# Nanobody variants against the FapD peptidase domain

The starting design was a 123-residue nanobody (VHH) that could not be placed with confidence on its target, the peptidase C39 domain of the probable functional amyloid protease FapD from Pseudomonas aeruginosa. All structures and binding effects described here were computed, not measured.

Target sequence: QKTDFSCGAAALATILEKAYGAPLDEQAVIQGMLAHADPEIVRTQGFSMLDMKRYVESMGMRARGYRIEAAQLEQLKIPAIVLMEIRGYKHFVVLQRTQGEYVYVGDPALGHKRYALTEFAKGWNGIVFAV

Starting design: EVQLVESGGGLVQPGRSLTLSCAASGFTVRTSAMGWYRQAPGKQRELVAAIIFMAIDYADSVKGRFTISRDNAKNSIYLQMNSLRPEDTALYYCAKSNIHNIVALRTGKINYWGQGTQVTVSS

Here is the predicted structure of the unmutated complex.
């Protein structure tokens, strides 16, 4: 079945462009992350946050996953990546902002989306990947 | 068309300095994985210094003596070579990888090479 193995790369490309103002497209990020990743694991499970961290660090930037509660999302002041599971699909999305009871994301597959905070929390593991 | 043009090589005495330049065209150096390699006679080509974004890496033999840098306005990278030694004698190449990862530079996954500029360190 279809595997969304590239969504982490697309989300990361978005964050890297914002951080550096330089266009790295999804394919460039995929190739960069594959330098040390097992291609079969990537094909079947997608890229991990560890894969993203290793790649970001290979370019001299800092990256870290933080465990936080949903109520703390509004305190984030920088774009970040989160892993969501919606309707059985797991994929990485760019966390854009929170406002009131809503979370706004950039989904590499679906575009800009808004979720009620309670719905977002159901599909989220509590980890924010910040660059 | 990607082109890399090295310059700045020459004959110098031990202990002196040289600056190598690599003018790039057909792509922007700001976001590219680039490096300097060298090949001494009878030896394999080896990485000297690598740069991509904020990451810089050096071969152990040149750390503290050589500095790689980038000038985005001139679309060029440079290698400042101080305290030159006879063992630094080699043909120096500018290189670009299409893989945006410093590991690609360390492992020699290079897509474009310049013609090379000779550095000779001799009394």
């Amino acid at each position: 079945q279809k595997t969304d193995f590239s969504c982490g790369a697309a989300a990361l490309a978005t964050i890297l462009e914002k951080a550096y103002g330089a266009p790295l497209d999804e394919q460039a990020v995929i190739q960069g992350m594959l330098a040390h990743a097992d291609p079969e694991i990537v094909r079947t499970q997608g890229f991990s946050m560890l894969d993203m961290k290793r790649y970001v660090e290979s370019m001299g930037m800092r990256a870290r996953g933080y465990r936080i509660e949903a109520a703390q999302l509004e305190q984030l002041k920088i774009p970040a990546i989160v892993l969501m599971e919606i309707r059985g699909y797991k994929h990485f999305v760019v966390l854009q902002r929170t406002q009131g009871e809503y979370v706004y994301v950039g989904d590499p597959a679906l575009g800009h989306k808004r979720y009620a905070l309670t719905e977002f929390a159901k599909g989220w593991n509590g980890i924010v990947f910040a660059v | 068309e990607v082109q890399l043009v090295e310059s700045g090589g020459g004959l110098v005495q031990p202990g002196r300095s040289l600056t190598l330049s690599c003018a790039a065209s057909g792509f922007t150096v700001r976001t590219s994985a680039m490096g300097w390699y060298r090949q001494a006679p009878g030896k394999q080509r080896e990485l000297v210094a690598a740069i991509i974004f904020m990451a810089i890496d050096y071969a152990d033999s040149v750390k503290g003596r050589f500095t790689i840098s980038r000038d985005n306005a001139k679309n060029s990278i440079y290698l400042q070579m101080n305290s030159l030694r006879p063992e630094d004698t080699a043909l120096y190449y500018c290189a670009k990888s299409n893989i945006h990862n410093i590991v690609a530079l360390r492992t020699g996954k290079i897509n474009y090479w310049g013609q090379g500029t000779q550095v000779t360190v001799s009394s």

Residues are numbered sequentially along each chain, not by an antibody scheme.

Mutant 1. The short version for N101→T, in the binder's CDR3 loop, was worse predicted binding. Neither version settled into a reliable pose, so contacts could not explain the loss. The starting design remained the running best.

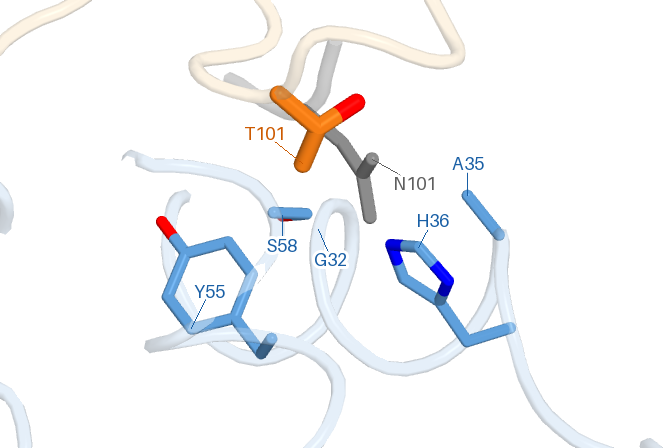
N101→T near target G32, H36 and Y55, with the old side chain gray, the new one orange and target residues blue. Dashes in these pictures mark polar contacts in a single prediction; the text counts only contacts that most of the models share.

Mutant 2. H100→P in CDR3, compared with the running best, was predicted to enhance affinity greatly. A credible pose emerged, with the proline resting against the target's helical residues A28 and G32 and its backbone hydrogen-bonded to target Y55. Proline restricts the backbone, and its compact ring may have suited the shallow surface left by alanine and glycine. The edit was carried forward.

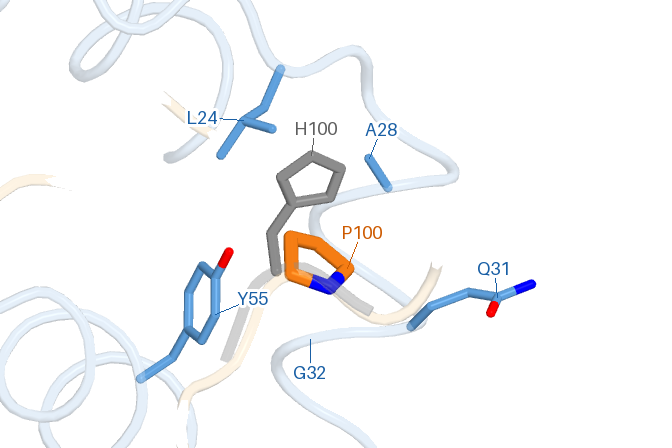
H100→P beside target A28, G32 and Y55.

Mutant 3. P100→V meant a predicted loss for complex formation. Valine kept the backbone hydrogen bond to target Y55 but traded A28 and G32 for L24 and M59, while binder F53 lost its packing on target A22 and M59. A small hydrophobic side chain alone was apparently not enough.

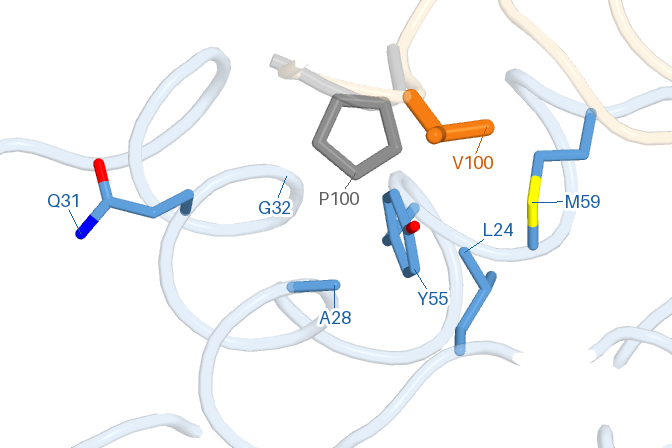
P100→V among target L24, A28, G32, Y55 and M59.

Mutant 4. Modelled binding after I52→V, in CDR2, was worse than that of the running best. Isoleucine had packed against target M59, whereas valine, one carbon smaller, only grazed it. New contacts from binder I102 and V103 to target S58 and H36, respectively, seemingly did not compensate.

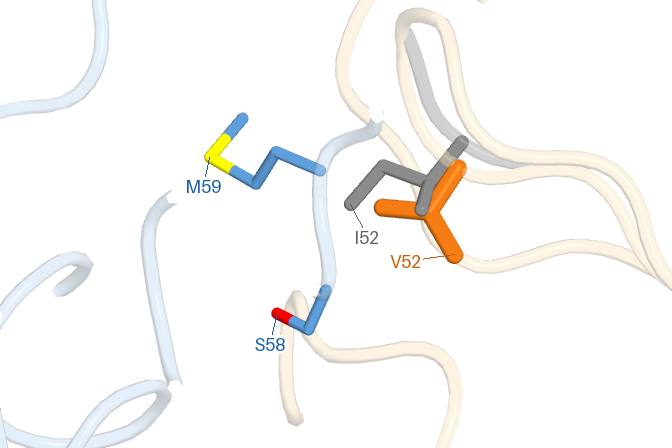
I52→V next to target S58 and M59.

Mutant 5. A55→D, in CDR2, was flagged for a large predicted affinity loss. Alanine had lain against target M59 and shared a backbone-to-backbone hydrogen bond with it; with aspartate, the binder's placement became uncertain. The cost of burying a charge against a hydrophobic side chain was a plausible cause.

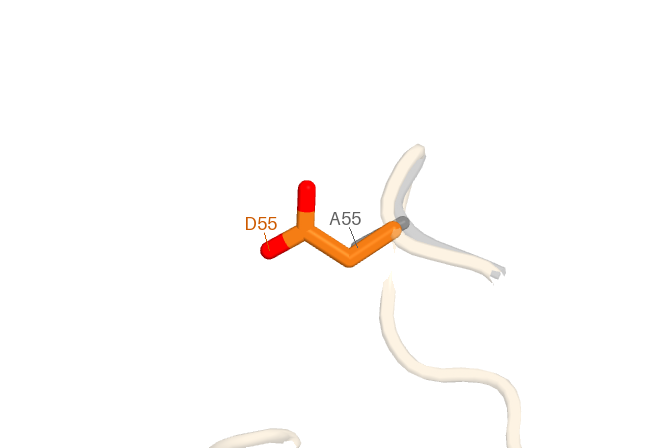
A55→D, with the old binder laid onto the new pose and no target residue close enough to draw.

Mutant 6. In short, M54→I in CDR2 left predicted binding about the same. Both residues made a backbone hydrogen bond with target M59 and touched G60. Elsewhere, binder I102 gained contact with target S58, and binder R30 lost its hydrogen bond to target G21. Methionine stayed.

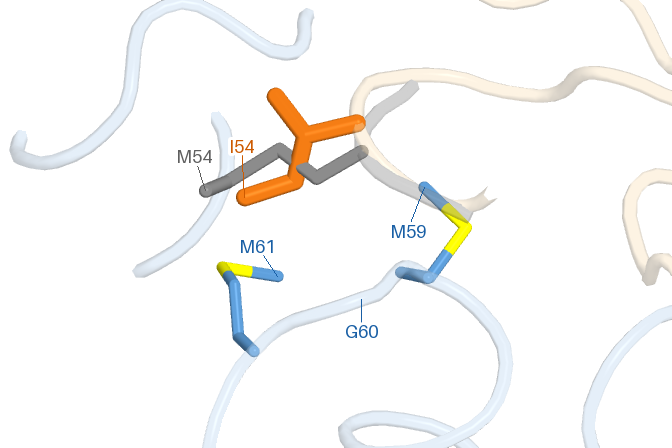
M54→I alongside target M59, G60 and M61.

Mutant 7. Relative to the running best, M54→R was predicted to raise affinity. Arginine kept the same backbone bond to target M59 and the same packing on G60, so the contacts did not explain the gain. The new running best carried P100 and R54.

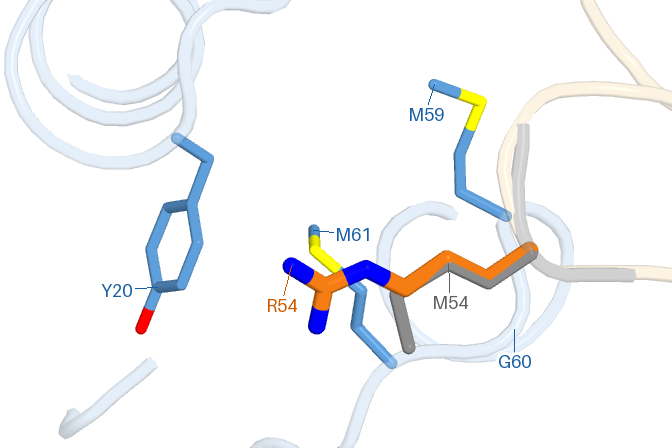
M54→R near target Y20, M59, G60 and M61.

Mutant 8. The computed consequence of R54→V was weaker binding. The contacts with target M59 and G60 survived, but binder N101 stopped packing against target H36. Branching near the backbone was an unconvincing explanation by itself, since isoleucine, also branched there, had matched methionine.

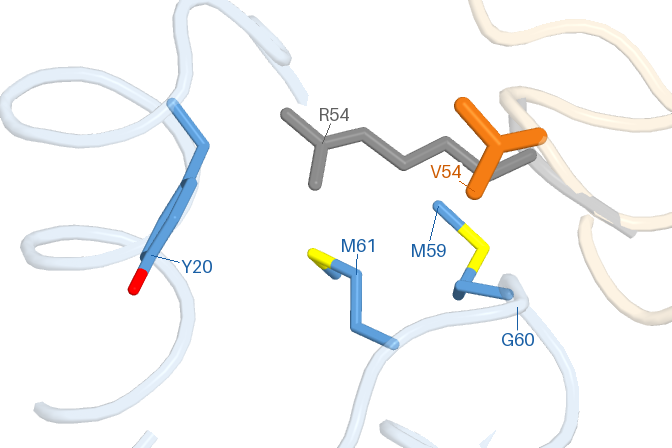
R54→V near target Y20, M59, G60 and M61.

Mutant 9. Predicted binding after R30→S, in CDR1, was on par with that of the running best. Arginine had hydrogen-bonded to the backbone of target G21, while serine made no lasting contact; binder I102 picked up target S58. Water competes for exposed hydrogen bonds, which may explain why this one seemed dispensable. Arginine was retained.

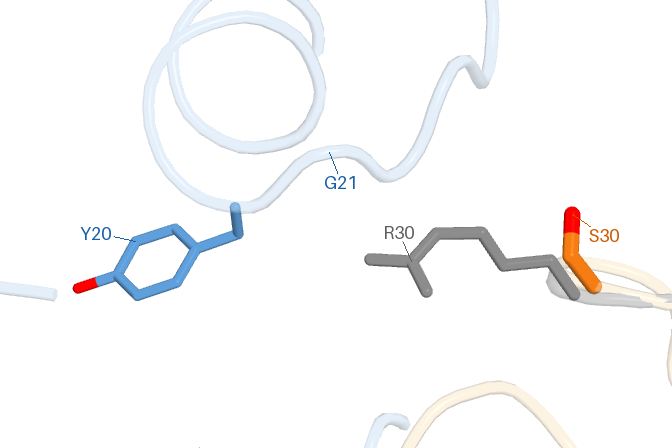
R30→S beside target Y20 and G21.

Mutant 10. R30→G registered as roughly neutral for predicted affinity and was not adopted. Glycine likewise gave up the bond to target G21 and found no steady partner, this time with nothing gained elsewhere. That strengthened the inference that the bond brought little net benefit.

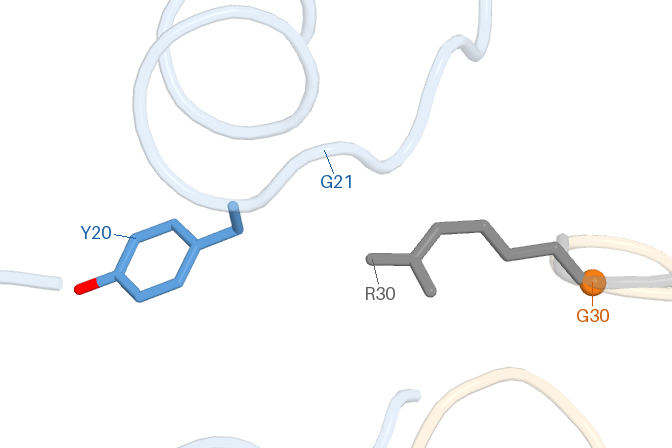
R30→G beside target Y20 and G21.

Mutant 11. The verdict on P100→V, now with R54 present, was again poorer predicted binding. Valine held the bond to target Y55 but touched L24 in place of A28, Q31 and G32. Despite some new contacts elsewhere, binder I52 lost its packing on target M59, and binder A55 its backbone bond to that residue. A change in CDR3 thus appeared to unsettle CDR2.

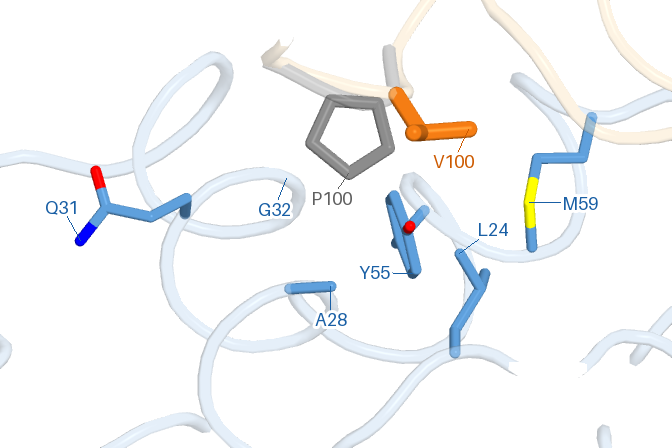
P100→V among target L24, A28, Q31, G32 and Y55.

Mutant 12. N101→T, set against the current running best, was predicted to reduce affinity. Asparagine had hydrogen-bonded to target H36 and the G32 backbone while packing against G32, A35, H36 and Y55. Threonine bonded to H36 and S58 but lost the G32 bond and the packing on A35 and H36; binder I52 also slipped off target M59. Asparagine's longer reach probably mattered.

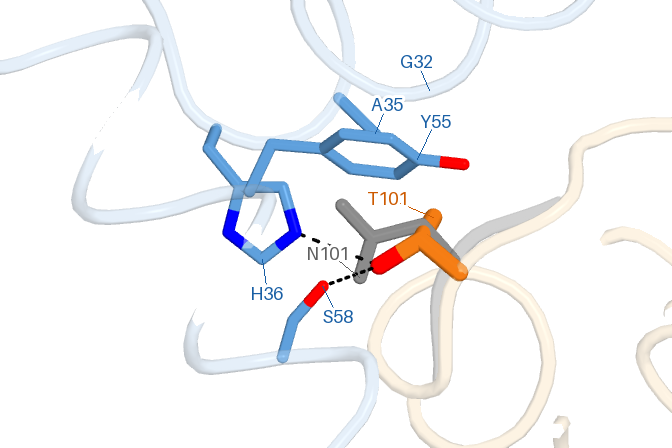
N101→T among target G32, A35, H36, Y55 and S58.

Mutant 13. For complex formation, R30→I brought a computed gain. The hydrogen bond to target G21 disappeared, and isoleucine only brushed G21 and P23. However, binder T31 gained packing on target P23, and binder P100 on target L24. Because serine and glycine had been neutral, the benefit probably came from better seating rather than simply removing arginine. I30 joined the running best.

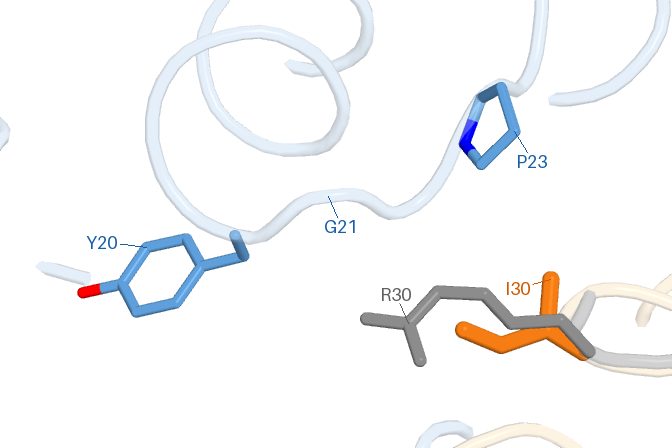
R30→I next to target Y20, G21 and P23.

Mutant 14. After P100→Y, binding was expected to be worse than that of the running best. Tyrosine retained target L24, A28 and the backbone bond to Y55, but lost Q31 and G32, and binder T31 parted from target P23. The large aromatic ring presumably fitted the helix less closely than proline.

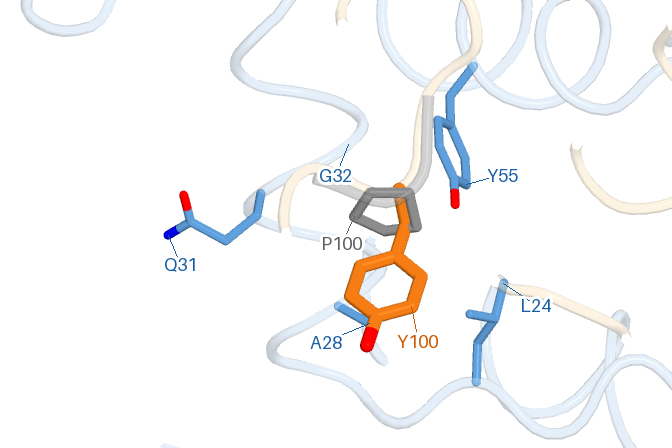
P100→Y among target L24, A28, Q31, G32 and Y55.

Mutant 15. The flag on P100→L was a large drop in predicted affinity. Leucine kept the backbone bond to target Y55 but packed only against A28. Binder T31 lost target P23, and binder N101 lost its packing on target Y55 while gaining G32. Once more, that backbone bond seemed insufficient without proline's shape.

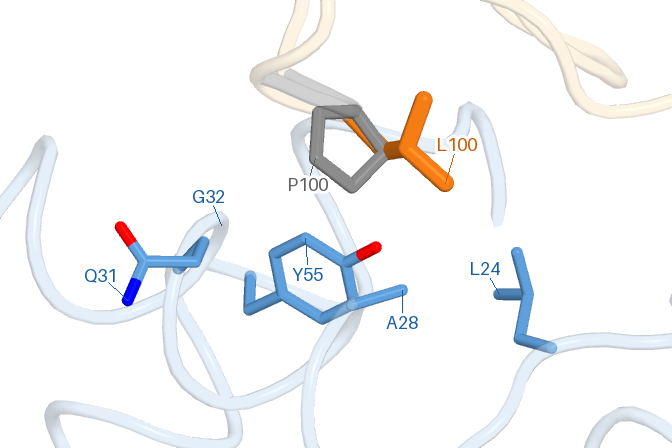
P100→L among target L24, A28, Q31, G32 and Y55.

The best design overall was mutant 13, combining R30→I, M54→R and H100→P. It was predicted to bind far better than the start, with moderate confidence in its modelled interface.

Final design: EVQLVESGGGLVQPGRSLTLSCAASGFTVITSAMGWYRQAPGKQRELVAAIIFRAIDYADSVKGRFTISRDNAKNSIYLQMNSLRPEDTALYYCAKSNIPNIVALRTGKINYWGQGTQVTVSS

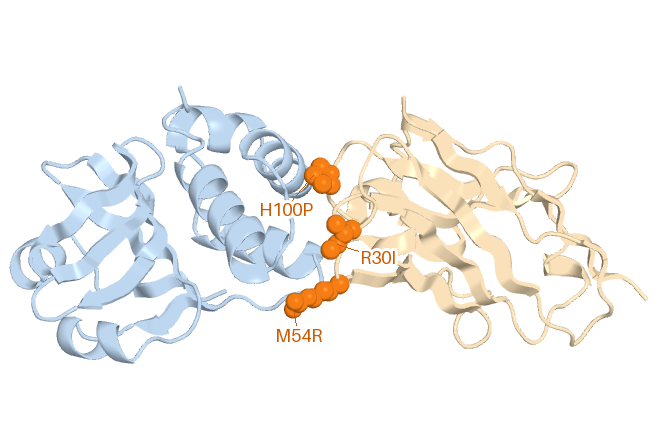
The final complex, with the target pale blue, the binder pale orange and the side chains from R30→I, M54→R and H100→P as orange spheres.

For this target, the predictions favored a close fit between CDR3 and the helical surface. That meant a compact, rigid proline at binder position 100, against target L24, A28, Q31 and G32, and an asparagine at 101, hydrogen-bonding to target G32, H36 and S58.

In CDR2, they favored hydrophobic packing around target M59 from binder I52, F53 and a small, uncharged A55, with backbone bonds from positions 54 and 55. Binder F53 also reached target Y20, A22 and M61, and binder T31 lay along target A22 to L24, though neither was varied. Arginine did best at 54 and isoleucine at 30, both possibly through indirect effects. The changes they disfavored were replacing P100, shortening I52, and placing valine at 54, aspartate at 55 or threonine at 101.